# Substitutions in a minibinder against a MaoC-like domain-containing protein

The target was a MaoC-like domain-containing protein from Actinomycetes.

Target sequence: MGEDNRLRAEDLPVGELIELGSQTVTRAEIIEFATQWDPQPFHIDADFARGTMFGDVIGSGLHTLAIFQRLAALNLYRQWAVVAGRAVRNVQLTAPLRPDTTVRATVRVDSVTPHSPGRSLVCKTGRVWHEDTVLMTVEFESYVLSRS

Starting binder sequence: GMTNEELLKEFEELAERNMGLFFPGLSEESVEELKSLLNEYLKSNPDDEEMSDYVKEALKEIDETDDPQKKFFILAFVVGKLQKHLE

Computed backbone of the complex, before any changes:
Amino acid sequence: MGEDNRLRAEDLPVGELIELGSQTVTRAEIIEFATQWDPQPFHIDADFARGTMFGDVIGSGLHTLAIFQRLAALNLYRQWAVVAGRAVRNVQLTAPLRPDTTVRATVRVDSVTPHSPGRSLVCKTGRVWHEDTVLMTVEFESYVLSRS
Amino acid sequence: GMTNEELLKEFEELAERNMGLFFPGLSEESVEELKSLLNEYLKSNPDDEEMSDYVKEALKEIDETDDPQKKFFILAFVVGKLQKHLE
Repeated sequence: MGEDNRLRAEDLPVGELIELGSQTVTRAEIIEFATQWDPQPFHIDADFARGTMFGDVIGSGLHTLAIFQRLAALNLYRQWAVVAGRAVRNVQLTAPLRPDTTVRATVRVDSVTPHSPGRSLVCKTGRVWHEDTVLMTVEFESYVLSRS
Repeated sequence: GMTNEELLKEFEELAERNMGLFFPGLSEESVEELKSLLNEYLKSNPDDEEMSDYVKEALKEIDETDDPQKKFFILAFVVGKLQKHLE
């Protein structure tokens, strides 16, 4: 069909910060996601959330992670010879995902190590940002095809 | 001494550091920081009877539970009340 020109593990830019793009998240999307997947009061119940320091509903941490994965899938993993995910580790939430904000994502490849014939383990650190504020930091492990 | 605006900022930052992926919750270190900030508010605002009564109740509630998530929401509602009080 087409030529497979996806990057192999040896081609990945270790240590470089990669921009993954942006996404705007609406109040309605926050409530819809959380109603289905994380129906805690401060994500879905505006009257409850108004009493808190947040002043309104905030997005689920799972939603922030899903946004990161969406941007990575669209703007990173289409270019890599990814075999499978292995782990999501050390998720840190450090600021709320607020209604009607535009977030951007970045990733850095921390290491590439041989795992088995033709396959390497790739460890990466991802971040989700609003302006200069980090909302989430996460470590990912993926298997990527290697030439040897 | 810290101003009320500085205390509010400290409360907000404490809450933001204690949001978990699945559940918010105050670590033991964060509970001690919360108690310190609440006591600093009382010291700096001796004549504010309504908010001082609210803070004293929050200090009592913190000690009445071992649940890190309940402690987090005590913090979140204290900050919400303080934000409205300072408007």

All structures and binding outcomes described here were predicted by computation, and none was measured.

## Step 1: F22S

For F22S, the predicted outcome was a large loss of affinity relative to the starting design. Binder Phe22, in a loop, had packed against target Leu62 and made a backbone hydrogen bond to target Gln40. The serine variant could not be placed reliably on the target. Serine retains the backbone groups, so the loss of hydrophobic bulk was the likelier cause. The starting design remained the parent sequence, meaning the best design so far.

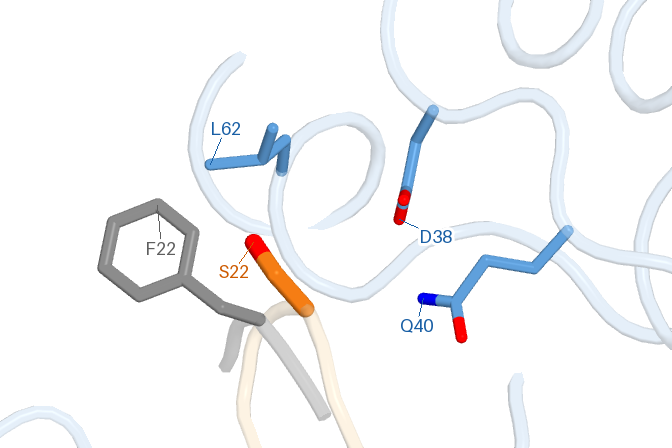
F22S is shown with the old side chain in gray, the new one in orange, and target Asp38, Gln40 and Leu62 in blue. The close-ups each come from a single predicted structure, whose polar contacts are dashed; the text goes by what most predictions agree on, which may be fewer bonds.

## Step 2: F22L+F72W

With F22L+F72W in place, the binder was predicted to bind the target better. Binder Leu22 preserved the interactions with target Gln40 and Leu62, suggesting that an aromatic ring was unnecessary there. In helix 4, binder Phe72 had contacted target Phe54, and the larger Trp72 reached target Phe42 as well. Binder Glu16 also gained contact with target Met53. Broader aromatic packing may have helped, although neither substitution was tested alone. Both were carried forward.

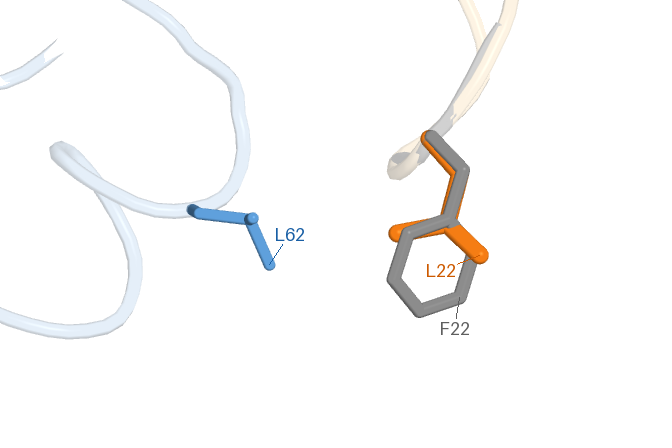
F22L is shown beside target Leu62.

## Step 3: P24T+V79I

P24T+V79I strongly destabilized the modelled complex. Binder loop residue Pro24 had rested against target Phe42, whereas Thr24 made no persistent contact. In helix 4, binder Ile79 touched target Met53 as valine had, and binder Trp72 and Phe73 gained contacts with target Met53 and Pro41, respectively. However, binder Glu12 and Glu16 lost target Met53, and Glu16 also lost target Pro96. Either substitution might have shifted helix 1 away from the target, and neither was kept.

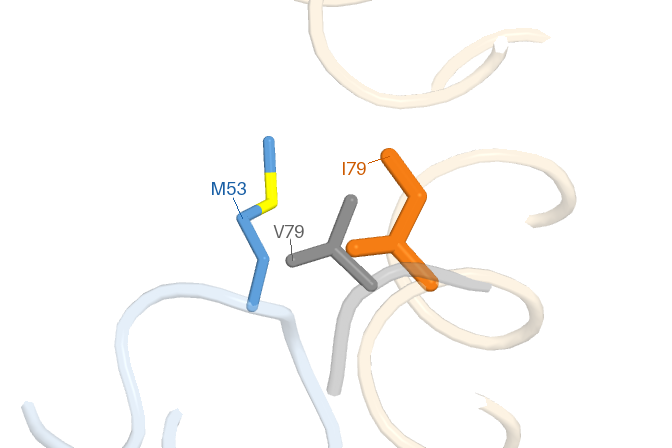
V79I is shown beside target Met53.

## Step 4: V79L

When V79L was introduced, the predicted complex was weaker. Binder Leu79 still packed against target Met53, but a hydrogen bond from binder Gln83 to the backbone of that methionine disappeared. The longer side chain may have held this end of helix 4 farther from the target. Val79 was retained.

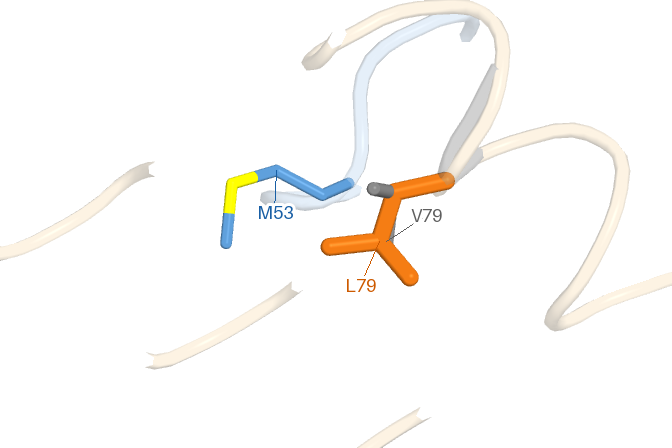
V79L is shown with target Met53.

## Step 5: V55L+F77H

Computationally, the binder carrying V55L+F77H bound far less favorably than the parent sequence, and no reliable binding mode emerged. Binder Val55, in helix 3, had made no lasting target contact, while Phe77, in helix 4, had covered target Phe48, Gly51 and Thr52. A more polar histidine may have suited that surface poorly, or Leu55 may have disturbed the binder's fold. The pair was discarded.

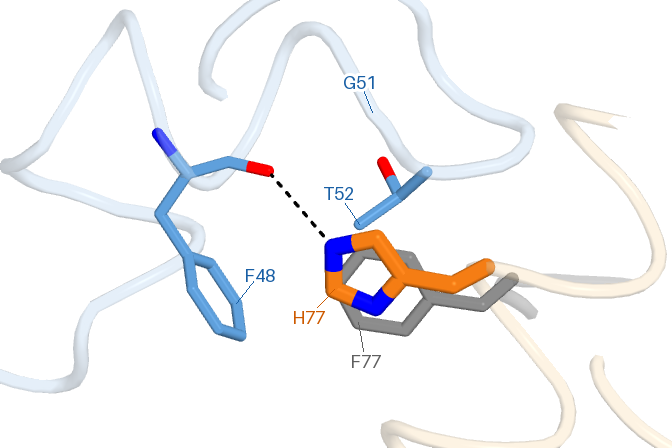
F77H is shown with target Phe48, Gly51 and Thr52.

## Step 6: L21I

L21I was likely a setback for predicted binding. At this binder loop position, both leucine and isoleucine contacted target Gly61, Leu62 and Val91, so the contacts did not explain the difference. Isoleucine branches closer to the backbone and may have fitted this hydrophobic site less comfortably. Leu21 was retained.

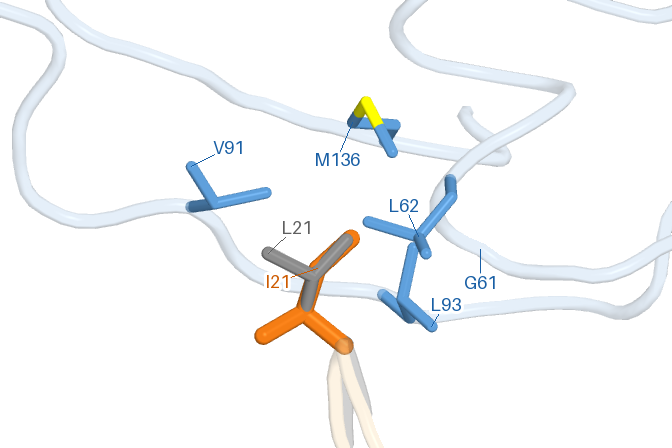
L21I is shown among target Gly61, Leu62, Val91, Leu93 and Met136.

## Step 7: W72E+F73V

For W72E+F73V, the prediction was a large loss of affinity. Binder Trp72 had packed against target Phe42 and Phe54, and binder Phe73 against target Phe42 and Phe48. The variant had no dependable placement and was dropped. A carboxylate among these aromatic rings would probably be costly to bury, although its effect could not be separated from that of the smaller valine.

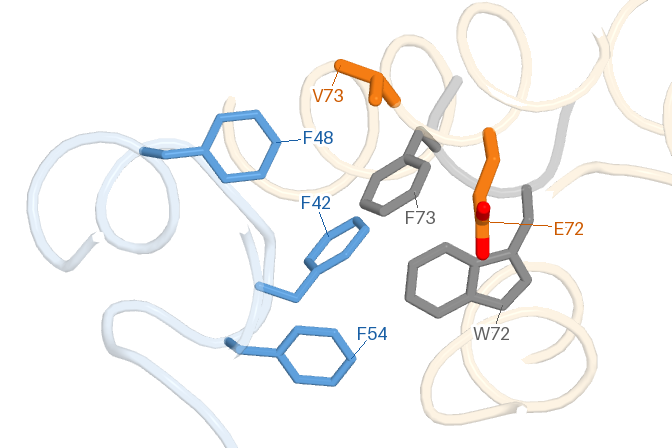
W72E and F73V are shown with target Phe42, Phe48 and Phe54.

## Step 8: G20Y+K84A

With G20Y+K84A in place, the binder was expected to bind much worse, and its position on the target became uncertain. Binder loop residue Gly20 had only grazed target Leu93, while Lys84, in helix 4, had donated a hydrogen bond to the backbone of target Arg50. Tyrosine may have strained or crowded the loop, and an alanine side chain cannot form that bond. Their contributions were unresolved, and neither was kept.

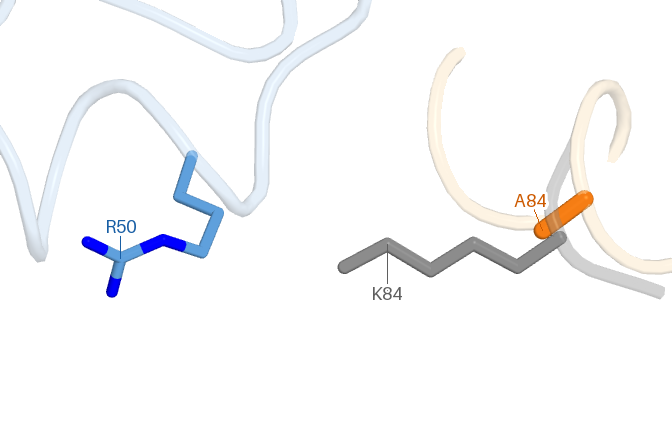
K84A is shown beside target Arg50.

## Step 9: E16R+W72F

E16R+W72F destabilized the predicted complex. In helix 1, binder Glu16 had contacted target Met53 and Pro96, whereas Arg16 lay against target Thr94. The restored binder Phe72 made no consistent contact, where tryptophan had reached target Phe42 and Phe54. Binder Gln69 gained a hydrogen bond to target Gln40, but binder Met19 lost target Leu93 and Ala95, and binder Gln83 lost its bond to the target Met53 backbone. These scattered changes suggested that the binder had shifted. The parent sequence was retained.

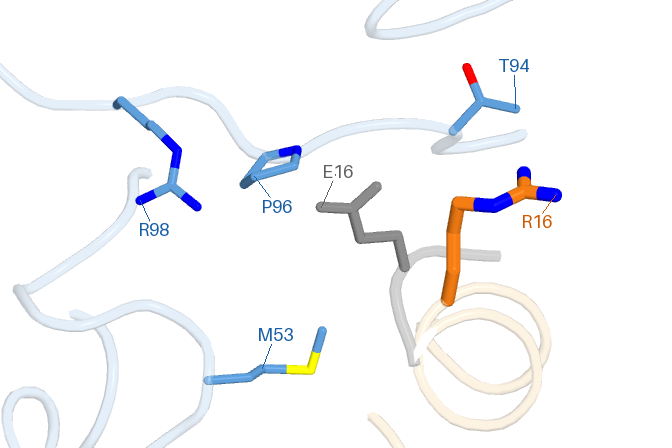
E16R is shown with target Met53, Thr94, Pro96 and Arg98.

## Step 10: A76I

When A76I was introduced, the modelled complex was tighter. Binder Ala76, in helix 4, had packed against target Thr52 and shared a backbone-to-backbone hydrogen bond with target Met53. Ile76 kept these interactions and added packing against target Met53 and Phe54. The larger hydrophobic side chain probably filled space that alanine had left open beside this target loop. A76I joined the parent sequence.

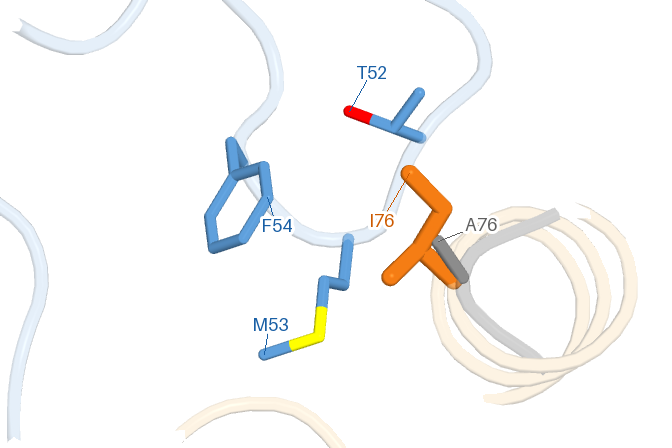
A76I is shown with target Thr52, Met53 and Phe54.

## Step 11: A15L

Computationally, the binder carrying A15L bound much less favorably than the parent sequence. Binder Ala15, in helix 1, had sat against target Met53, and the leucine variant yielded no convincing complex. Unlike position 76, this site apparently lacked room for a large side chain, although both faced the same methionine. Ala15 was retained.

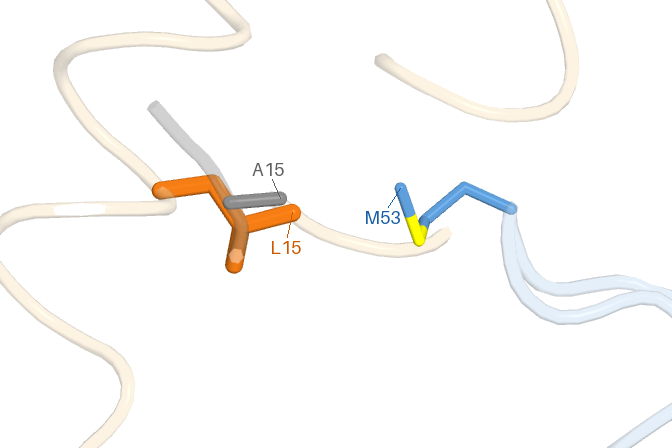
A15L is shown beside target Met53.

## Step 12: L22D+V79I

L22D+V79I was likely a major setback, with no well-defined complex predicted. Binder Leu22 had made a backbone hydrogen bond to target Gln40, and binder Val79 had contacted target Met53. As with serine, the result with aspartate was consistent with a need for hydrophobicity at position 22. However, V79I had also appeared in an earlier unfavorable pair and may have contributed. Both were discarded.

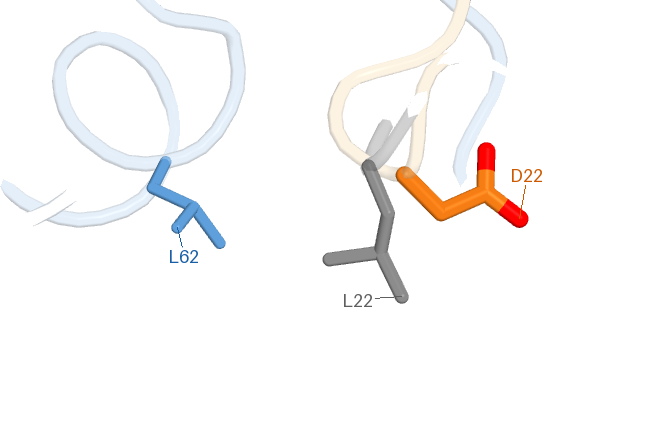
L22D is shown near target Leu62, with the variant superimposed on the earlier design's pose.

## Step 13: R17L+Q83R

For R17L+Q83R, the predicted outcome was a loss of affinity. Binder Arg17, in helix 1, had brushed target Leu93, and Leu17 made no sustained contact. In helix 4, binder Gln83 had packed against target Met53, whereas Arg83 hydrogen-bonded to its backbone. That bond was not enough to make the pair favorable, and the contacts did not reveal which substitution was responsible. Neither was kept.

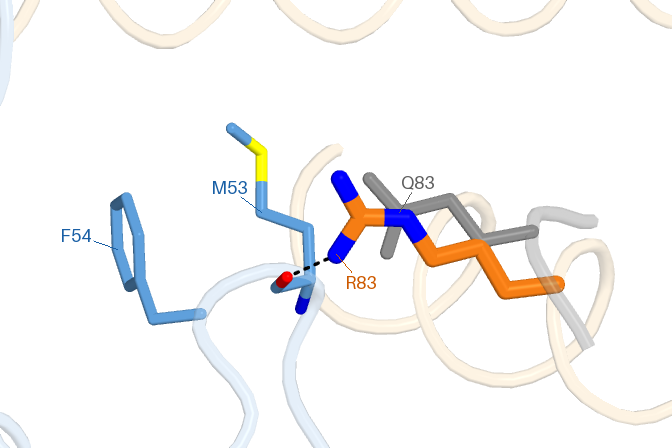
Q83R is shown with target Met53 and Phe54.

## Step 14: F77E

With F77E in place, the binder was predicted to bind the target worse. Binder Glu77 still touched target Phe48 but lost the packing that phenylalanine had made against target Gly51 and Thr52. A new contact between binder Phe73 and target Pro41 did not compensate. A broad nonpolar ring probably covered this surface better than a flexible, charged side chain. Phe77 was retained.

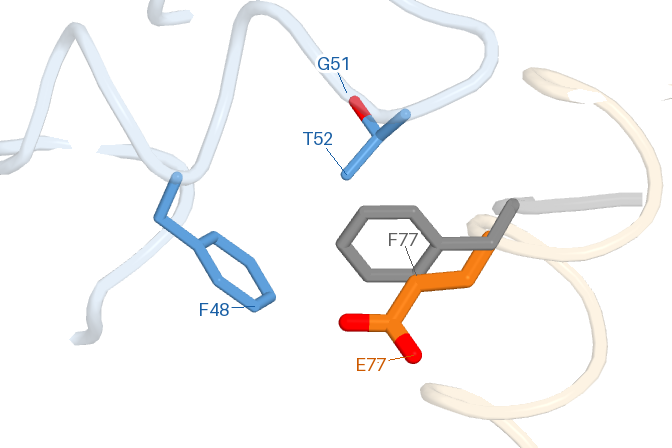
F77E is shown with target Phe48, Gly51 and Thr52.

## Step 15: S30D

S30D left the predicted stability of the complex essentially unchanged. Binder position 30 lay in helix 2, where neither serine nor aspartate engaged the target, which probably explained why the added charge mattered little. The substitution was not carried forward.

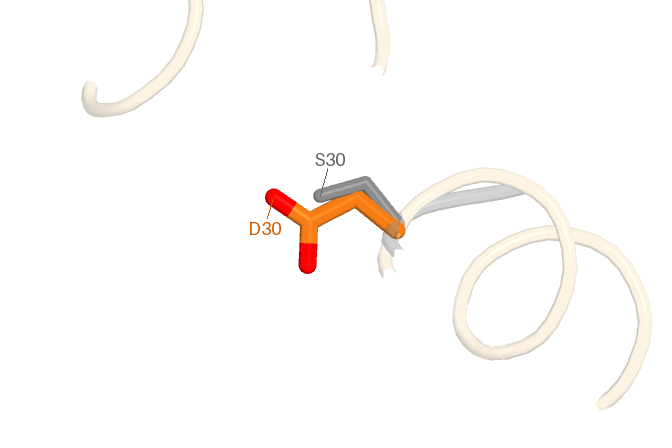
S30D is shown, with no target residue close enough to be drawn.

## Step 16: F23Q+F73I

When F23Q+F73I was introduced, the predicted complex was tighter. Binder loop residue 23 made only marginal contact with target Gln40, whether as phenylalanine or glutamine. In helix 4, binder Ile73 kept the contact with target Phe42 but lost that with target Phe48. The contacts therefore did not explain the gain. Glutamine may have suited the loop better, or isoleucine may have fitted more easily beside binder Trp72. Both substitutions were carried forward.

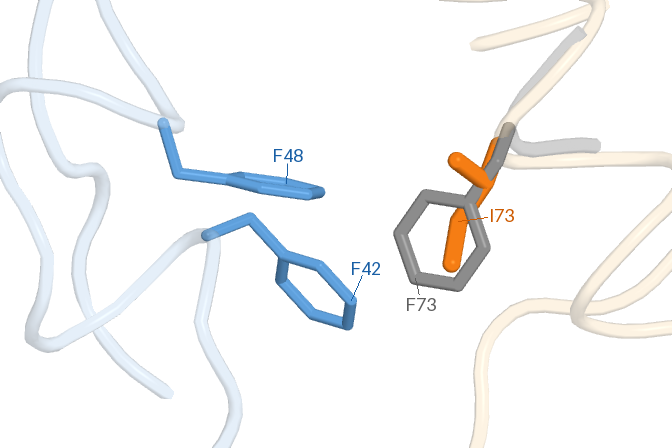
F73I is shown with target Phe42 and Phe48.

## Step 17: S44Q+S52V

S44Q+S52V was likely neutral for predicted binding. Binder positions 44, in helix 2, and 52, in helix 3, had no persistent target contact before or after substitution, consistent with their having little role in recognition. The parent sequence was retained.

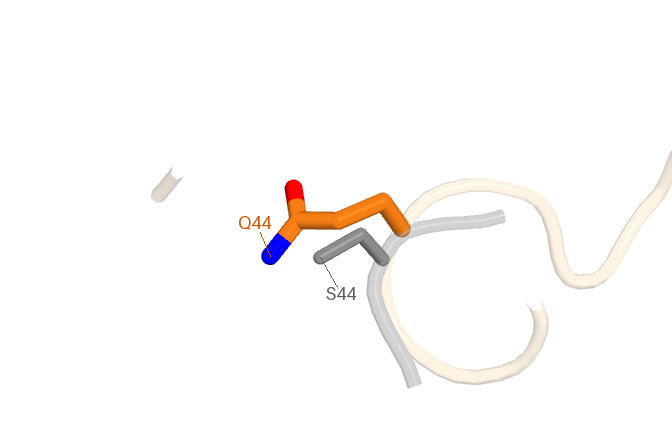
S44Q is shown, with no target residue near enough to be drawn.

## The final design and the target's preferences

The best design carried F22L+F23Q+F72W+F73I+A76I. It was predicted to bind far better than the starting design, and its interface was modelled with confidence.

Final binder sequence: GMTNEELLKEFEELAERNMGLLQPGLSEESVEELKSLLNEYLKSNPDDEEMSDYVKEALKEIDETDDPQKKWIILIFVVGKLQKHLE

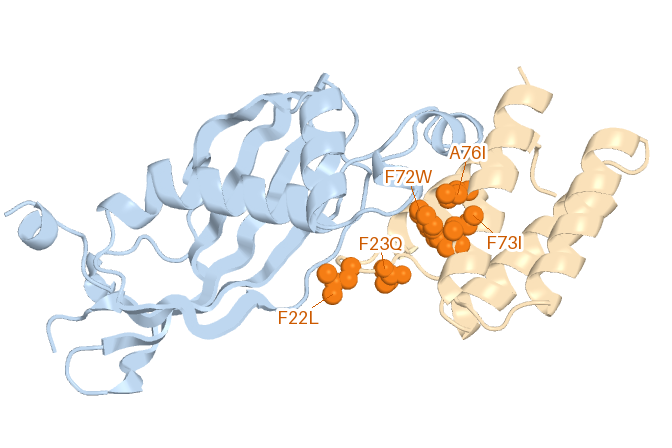
The whole final complex is shown with the target in pale blue, the binder in pale orange, and side chains that differ from the start as orange spheres.

The predictions favored a hydrophobic face on binder helix 4, set against target Phe42, Phe48 and the stretch from Gly51 to Phe54. Single substitutions supported isoleucine over alanine at binder position 76 and phenylalanine over glutamate at 77. A large aromatic residue at 72 and isoleucine at 73 were favored within pairs. Target Met53 was surrounded by binder Glu12, Ala15, Glu16, Ile76, Val79 and Gln83, with compact side chains preferred at 15 and 79.

In the binder loop, the predictions favored leucine at 21, against target Gly61, Leu62, Leu65 and Val91, and a hydrophobic residue at 22, beside target Leu62. Binder Met19 lay against target Leu93, Ala95 and Pro96, and binder Pro24 against target Phe42. Hydrogen bonds linked binder Leu22 and Gln69 to target Gln40, and the backbone of binder Ile76 to that of target Met53.

The predictions disfavored polar or charged residues at binder positions 22 and 77, leucine at 15 or 79, and isoleucine at 21. Paired substitutions also argued, less conclusively, against a charge at 72 and against replacing binder Gly20, Pro24 or Lys84. Added hydrophobic bulk appeared useful only where the interface had room for it.